Target: VOC domain-containing protein

Target sequence: MGGVVHFEIPADDRGRAAEFYRQALGWTLEPVPGMDYYTNVTTTPMDSSGRPTEPGAINGGMMDREADLASPVITVDVPDIDATLKAVESLGGAVVRAKETIPGMGHFAYFKDTEGNVLGLWENLPASEAGETGGANQPAGA

Starting nanobody sequence (numbered sequentially, not by an antibody scheme): QVQLQESGGGLVQAGGSLRLSCAASGSNVSNRLMGWYRQAPGKQREFVAISYGGIINYAGSVKGRFTISRDNAKNTVYLQMNSLEPEDTAVYYCNVQINGDDYWGQGTQVTVSA

The two are predicted to dock like this:
Amino acid sequence: MGGVVHFEIPADDRGRAAEFYRQALGWTLEPVPGMDYYTNVTTTPMDSSGRPTEPGAINGGMMDREADLASPVITVDVPDIDATLKAVESLGGAVVRAKETIPGMGHFAYFKDTEGNVLGLWENLPASEAGETGGANQPAGA
Amino acid sequence: QVQLQESGGGLVQAGGSLRLSCAASGSNVSNRLMGWYRQAPGKQREFVAISYGGIINYAGSVKGRFTISRDNAKNTVYLQMNSLEPEDTAVYYCNVQINGDDYWGQGTQVTVSA
Repeated sequence: MGGVVHFEIPADDRGRAAEFYRQALGWTLEPVPGMDYYTNVTTTPMDSSGRPTEPGAINGGMMDREADLASPVITVDVPDIDATLKAVESLGGAVVRAKETIPGMGHFAYFKDTEGNVLGLWENLPASEAGETGGANQPAGA
Repeated sequence: QVQLQESGGGLVQAGGSLRLSCAASGSNVSNRLMGWYRQAPGKQREFVAISYGGIINYAGSVKGRFTISRDNAKNTVYLQMNSLEPEDTAVYYCNVQINGDDYWGQGTQVTVSA
């Protein structure tokens, strides 16, 4: 069983939205260096491994609004995206973005539930594969 | 249908630098998984650098020397390669994944001489 580990908030003006959330909620919102289309959203402190230190709290991101990412999205950690997407389709949902692999980190996908909400999926690599690629790893829960 | 065109490869001495570019056309790739891979003669294509959303990852062999970045206005991804070594010699390929499908450029040759 996996929990909600990440969220994404679309914005039409990321600078305006970032200032809103800083002032309204005290979040830290920082553009990713070299990735001017994405802003990291920190709602809770993280340890040295990038994992939230507060139980139940999660961190997220902010990007430009798109048709298939038009509203806030939560992302659920699952052991097997392929199995989950099959279940989603059999239960009346639909695939929005098919499974894609981030080398050294994991897999992601997006689906639409029976109510029209878009949700994300994340699948971690097995521990042996995750250690081989090194580099600028994502926070836990991505 | 997306098309990718790499440029910026060439011959450089060890310790030198190159900047590779990959221009995408036919589709907006701003919020897509994009990256760089390379293939040396007689070897498998290997991962070099990847970006998606707030995620940036590098192969261990290039971490600290290579930097991936994107210019969404130009629909272009870059790879800044510093402190080049002869083992970096390879054809470098740009990749984008769209809805689970991979799209590749034709590749650009990088040759690092001793």

All structures and binding outcomes described here were predicted by computation, and none was measured.

## Variant 1: Y52F and G53R

Y52F with G53R was predicted to strengthen binding, and this variant became the working design. Binder Gly53 had only grazed the target, whereas Arg53 formed a salt bridge with target Glu8, packed against Tyr38 and Met63, and hydrogen-bonded to Tyr110, despite lying near Arg97. Binder Phe52 still met target Ile102 and Phe108 but lacked the tyrosine's bond to Tyr110. The arginine's contacts plausibly drove the gain, although the mutations were not separated.

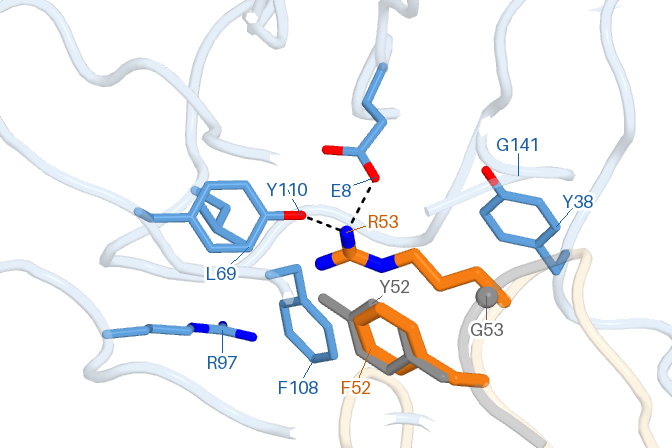
G53R and Y52F (old side chains gray, new orange), with target residues including Glu8, Tyr38, Phe108 and Tyr110 in blue. The close-ups each come from a single predicted structure, whose polar contacts are dashed; some don't hold up in repeat predictions, and the text doesn't count them.

## Variant 2: F52A and R53Y

The F52A and R53Y variant scored below the working design and was dropped. Binder Ala52 no longer reached target Ile102 and Phe108. Binder Tyr53 retained packing and hydrogen-bonded to target Arg97, but gave up the links to Glu8 and Tyr110. Either loss could explain the decline.

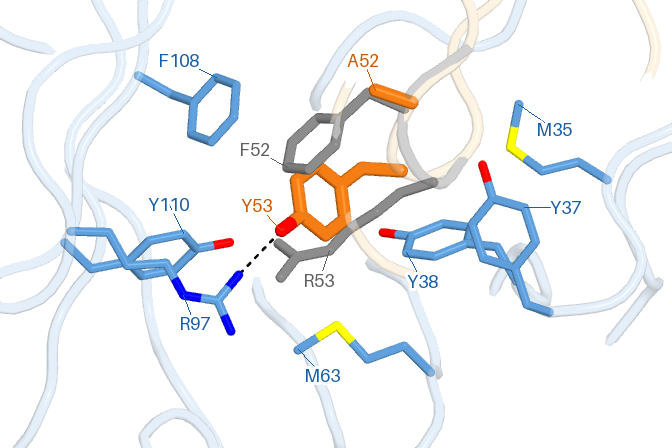
R53Y and F52A near target Tyr38, Met63, Arg97 and Phe108.

## Variant 3: I55F and N99Y

I55F with N99Y gave a much poorer predicted binder and was discarded. Binder Ile55 had rested against target Ile102 and Met105, while binder Asn99 had hydrogen-bonded to target Ala98 and Glu100. The variant could not be placed reliably, so crowding by the aromatic rings remained a conjecture.

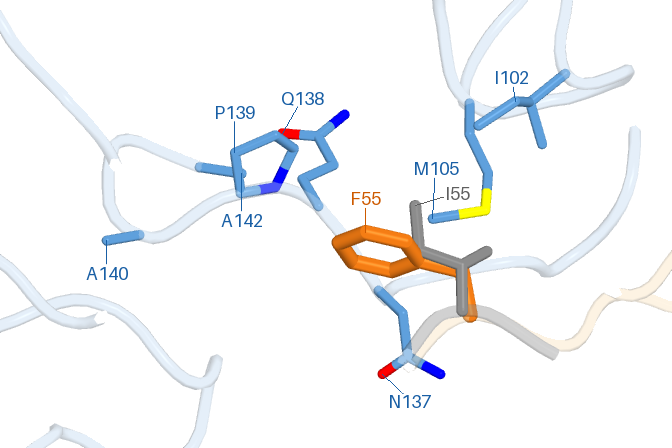
I55F near target Ile102, Met105 and Ala140.

## Variant 4: L33I

L33I was computed to be favorable and was carried forward. Both side chains packed against target Ile102 and Phe108, and binder Asn31 lost contacts with target Met63, Asp64 and Arg97. The β-branched isoleucine may have fitted better, but the contacts did not explain the gain.

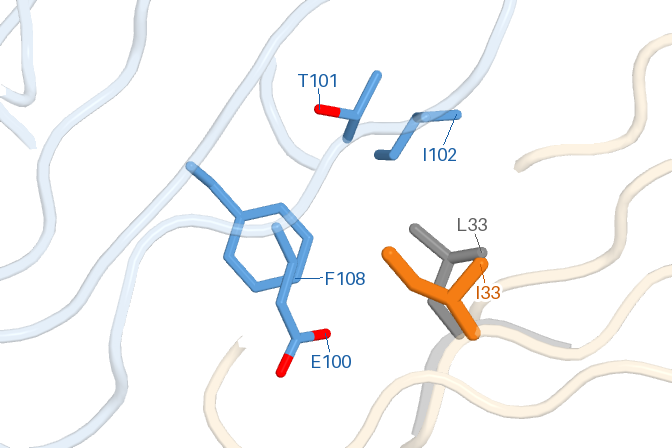
L33I near target Ile102 and Phe108.

## Variant 5: Q97E and G100S

Together, Q97E and G100S were predicted to weaken binding greatly and were not kept. Binder Gln97 had hydrogen-bonded to the backbone of target Thr101; glutamate lost that bond and brought a negative charge close to target Glu100. Binder Ser100 bonded to the backbone of target Lys99, replacing the glycine's backbone bond to target Glu100. Repulsion and lost hydrogen bonds may both have contributed.

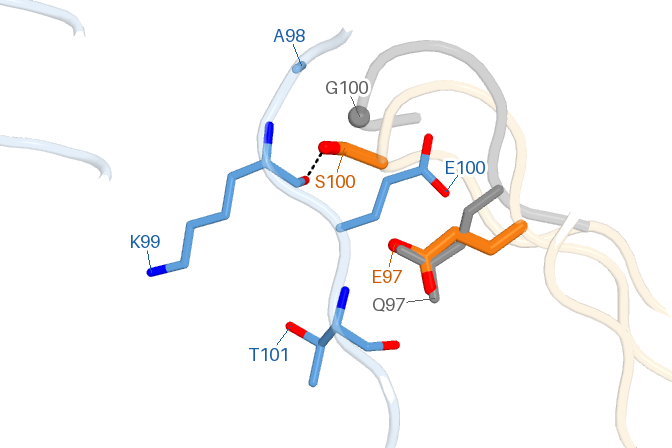
Q97E and G100S near target Lys99, Glu100 and Thr101.

## Variant 6: G100E

G100E alone scored far below the working design and was rejected. The backbone of binder Gly100 had hydrogen-bonded to target Glu100, and no dependable binding geometry emerged after the mutation. This position may need glycine's small size or flexibility, and an acid could also repel the target glutamate.

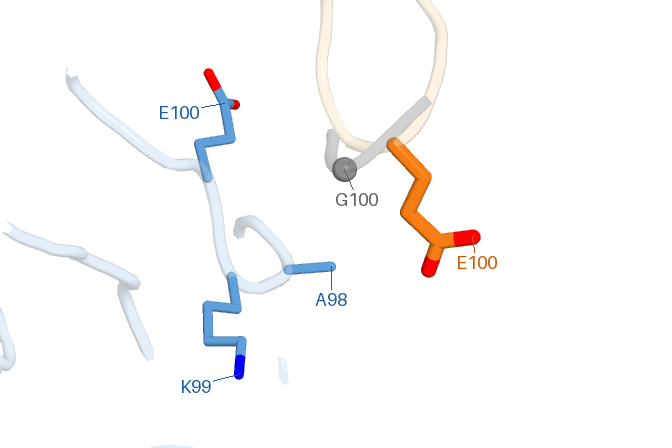
G100E near target Ala98, Lys99 and Glu100.

## Variant 7: V29L and D102Q

V29L with D102Q left predicted binding essentially unchanged, and neither was adopted. Consistent with this, neither binder position made persistent contact with the target before or after mutation.

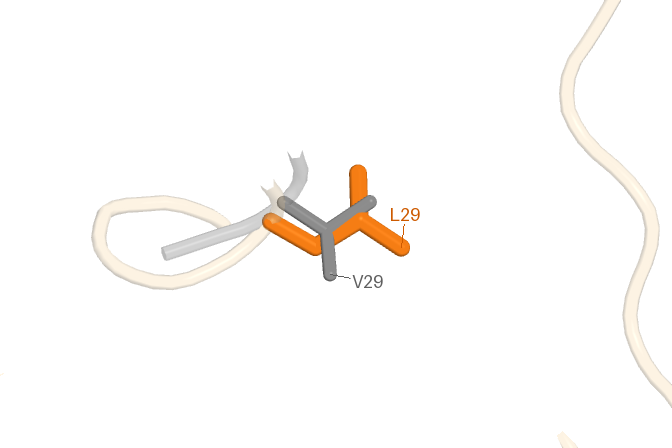
V29L, with no target residue close enough to be drawn.

## Variant 8: S51D

S51D was computed to be strongly unfavorable and was set aside. Serine and aspartate alike only brushed target Met35 and Tyr37, but binder Ile55 lost its packing against target Ile102 and Ala140. The added charge may have disturbed CDR2 and so acted indirectly.

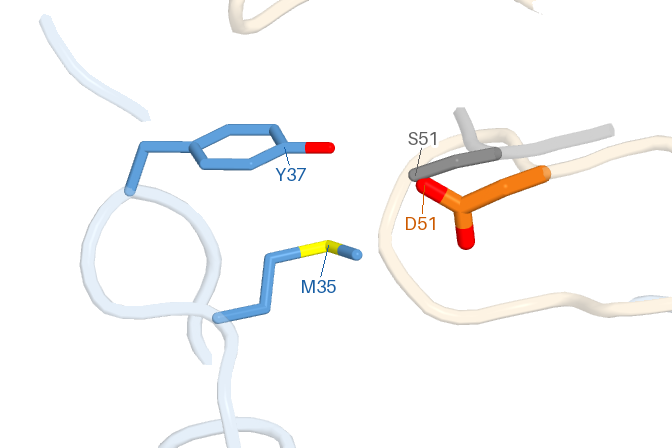
S51D near target Met35 and Tyr37.

## Variant 9: F52Y and D101V

The F52Y and D101V variant scored about level with the working design, which was retained. Binder Tyr52 packed against target Ile102 and Phe108 as phenylalanine had, suggesting that either ring would serve. Binder position 101 had no lasting target contact with either side chain.

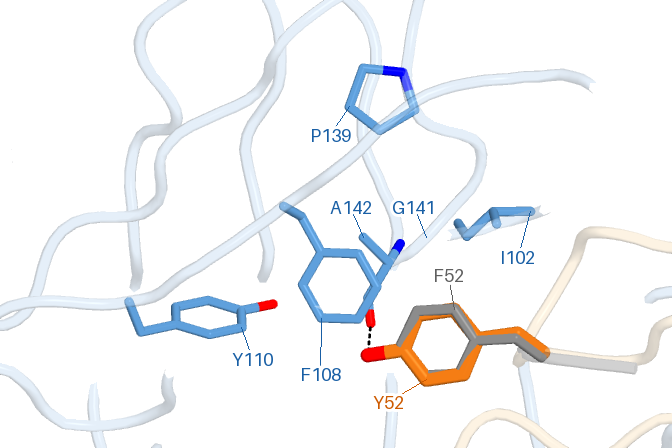
F52Y near target Ile102, Phe108 and Tyr110.

## Variant 10: G54S and N57D

G54S with N57D was computed to be roughly neutral and was not carried forward. Binder Ser54 gained packing against target Tyr38, while binder Asp57 lost the asparagine's hydrogen bond to the backbone of target Pro103. The bond from binder Arg70 to target Tyr37 also disappeared, so gains and losses may have cancelled.

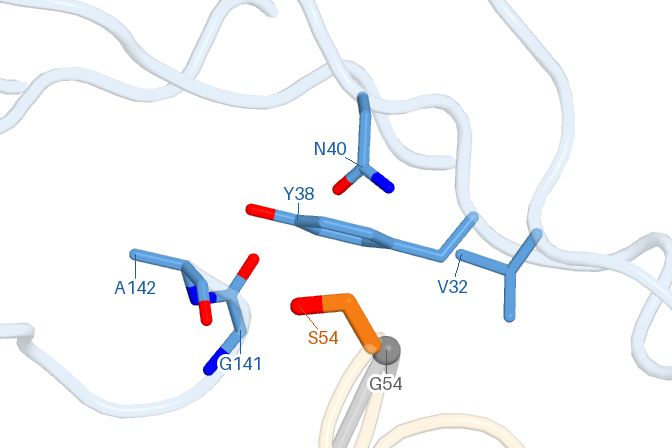
G54S near target Val32, Tyr38 and Asn40.

## Variant 11: R53H and G54L

Combining R53H and G54L produced a far poorer predicted binder, which was discarded. Its position on the target was too uncertain to assign contacts. Histidine, shorter and mostly neutral, would be unlikely to preserve the salt bridge from binder Arg53 to target Glu8, and leucine may have been too bulky to replace glycine.

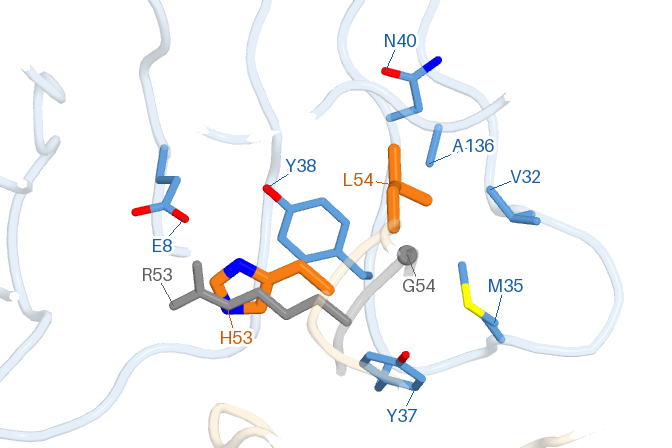
R53H and G54L near target Glu8, Tyr38 and Asn40.

## Variant 12: I50L and I56G

I50L with I56G scored far below the working design and was dropped. Binder Leu50 kept contact with target Pro103 and added Ile102, but binder Ile55 lost its own contact with that isoleucine. Binder Gly56 gave up most of the packing against target Met35. Removing that side chain may have loosened CDR2, although I50L could not be excluded as a cause.

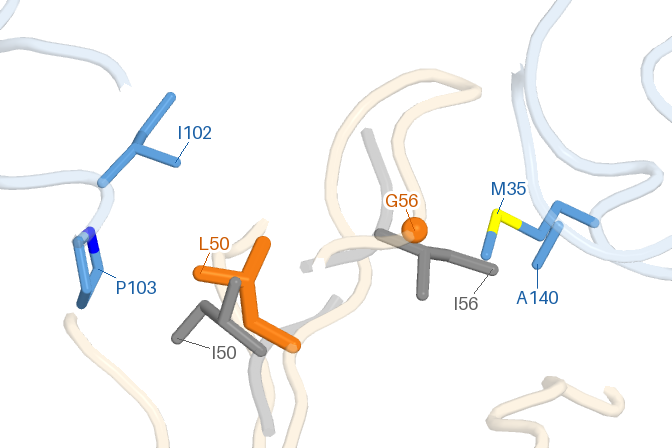
I50L and I56G near target Met35, Ile102 and Pro103.

## Variant 13: G54S and N57R

G54S with N57R was predicted to strengthen binding, and both mutations entered the working design. Binder Ser54 lay against target Tyr38 and hydrogen-bonded to Asn40. Binder Arg57 exchanged the bond to target Pro103 for packing against Met105, which its long side chain would suit. Variant 10 differed only in having Asp57, so arginine was preferred to aspartate in this background.

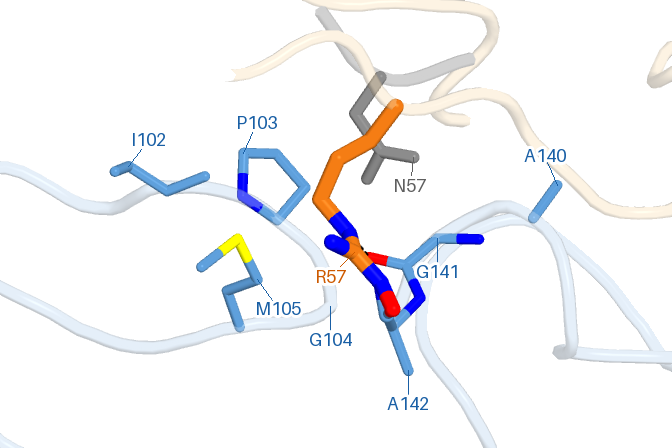
N57R near target Pro103, Gly104 and Met105.

## Variant 14: I33P and R57N

I33P with R57N made little difference to predicted binding and was not adopted. Binder Pro33 touched target Ile102 and Phe108, whereas isoleucine had by then met only Phe108. Binder Asn57 regained the bond to target Pro103 and kept contact with Met105. These gains may have been offset as binder Ser54 and Ile55 lost contacts with target Asn40 and Ile102, respectively.

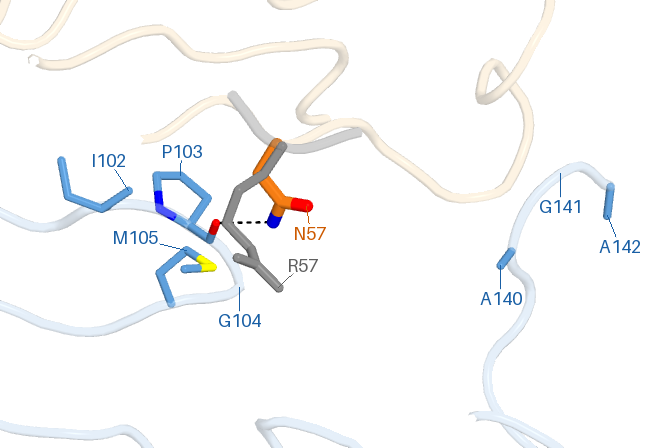
R57N near target Pro103, Gly104 and Met105.

## Variant 15: I33L and R53S

The pairing of I33L and R53S was computed to be highly unfavorable and was rejected. No reliable bound arrangement was found. Because binder Leu33 had been tolerated earlier, the likelier cause was removal of binder Arg53, which had engaged target Glu8, Tyr38 and Tyr110.

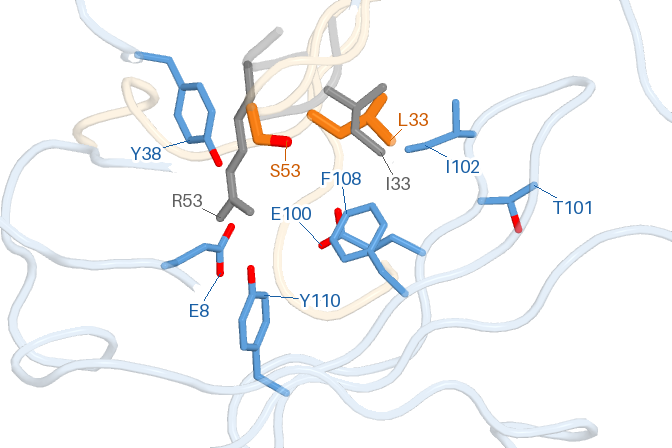
R53S and I33L near target Glu8, Tyr38, Phe108 and Tyr110.

## Variant 16: V29L and N31D

The V29L and N31D variant scored above the working design and replaced it. Binder Asn31 had hydrogen-bonded to target Glu66. Aspartate instead formed a salt bridge and a backbone hydrogen bond with target Arg97 and packed against Tyr37 and Met63, apparently outweighing the nearby negative charge of Glu66. N31D was the more probable contributor, since binder Leu29 made no stable contact and had been part of the neutral variant 7.

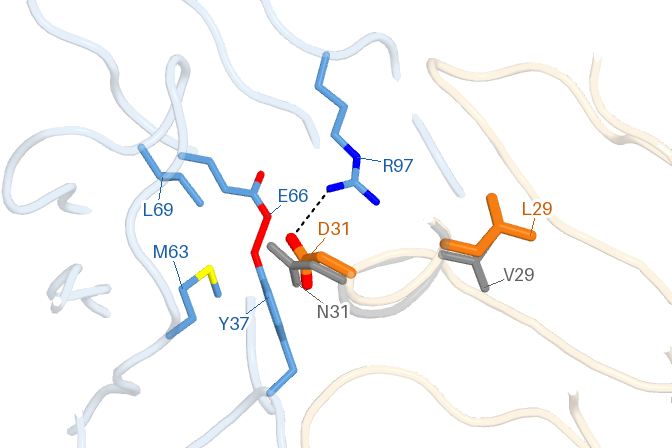
N31D and V29L, with target Tyr37, Met63, Glu66 and Arg97.

## Variant 17: R53W and R57Q

R53W with R57Q was predicted to weaken binding sharply and was not kept. Binder Trp53 packed broadly but lacked the salt bridge to target Glu8 and the hydrogen bonds to Tyr110 and Gly141. Binder Gln57 bonded to target Thr133 but lost contact with Pro103 and Gly104. Aromatic bulk seemed a poor substitute for arginine's polar interactions, though both mutations may have mattered.

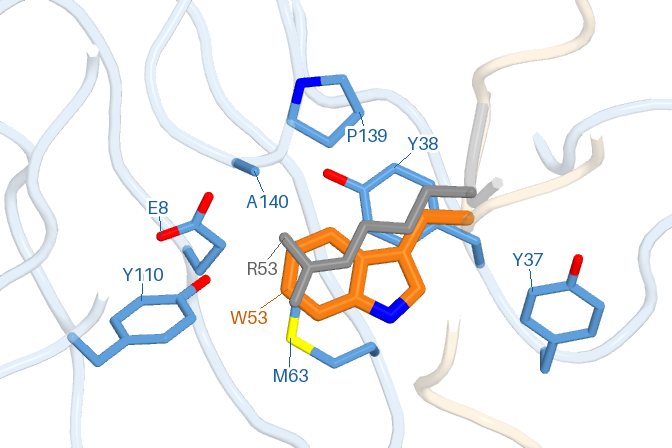
R53W near target Glu8, Tyr37, Tyr38 and Met63.

## The resulting design

Variant 16 was the best design overall and a far better predicted binder than the starting nanobody. It carried V29L, N31D, L33I, Y52F, G53R, G54S and N57R.

Final sequence: QVQLQESGGGLVQAGGSLRLSCAASGSNLSDRIMGWYRQAPGKQREFVAISFRSIIRYAGSVKGRFTISRDNAKNTVYLQMNSLEPEDTAVYYCNVQINGDDYWGQGTQVTVSA

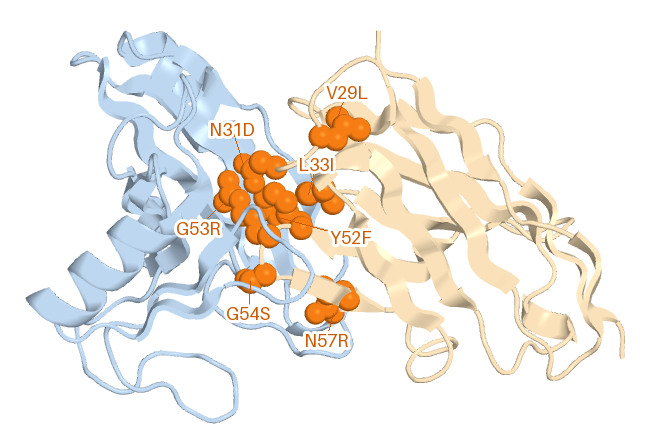
The final complex, with the target pale blue, the binder pale orange and the side chains that differ from the start as orange spheres.

The predictions favored a binder that matched the target's charges, with Arg53 reaching target Glu8 and Tyr110, and Asp31 pairing with target Arg97. They also favored nonpolar cover for target Ile102, Pro103, Met105 and Phe108, supplied by an aromatic ring at binder position 52, isoleucines at 33, 50 and 55, and framework Phe47. A small serine at binder position 54 combined well with arginine at 57, although asparagine at 57 scored similarly alongside Pro33. In CDR3, the uncharged Gln97, Asn99 and Gly100 provided hydrogen bonds along target residues 98 to 101.

The predictions disfavored an acid at binder position 51 or 100, and probably at 97. Every variant that replaced Arg53 scored lower, though each carried a second mutation. With the same caveat, the results argued against trimming binder positions 52 or 56, or placing bulky side chains at 54, 55 or 99.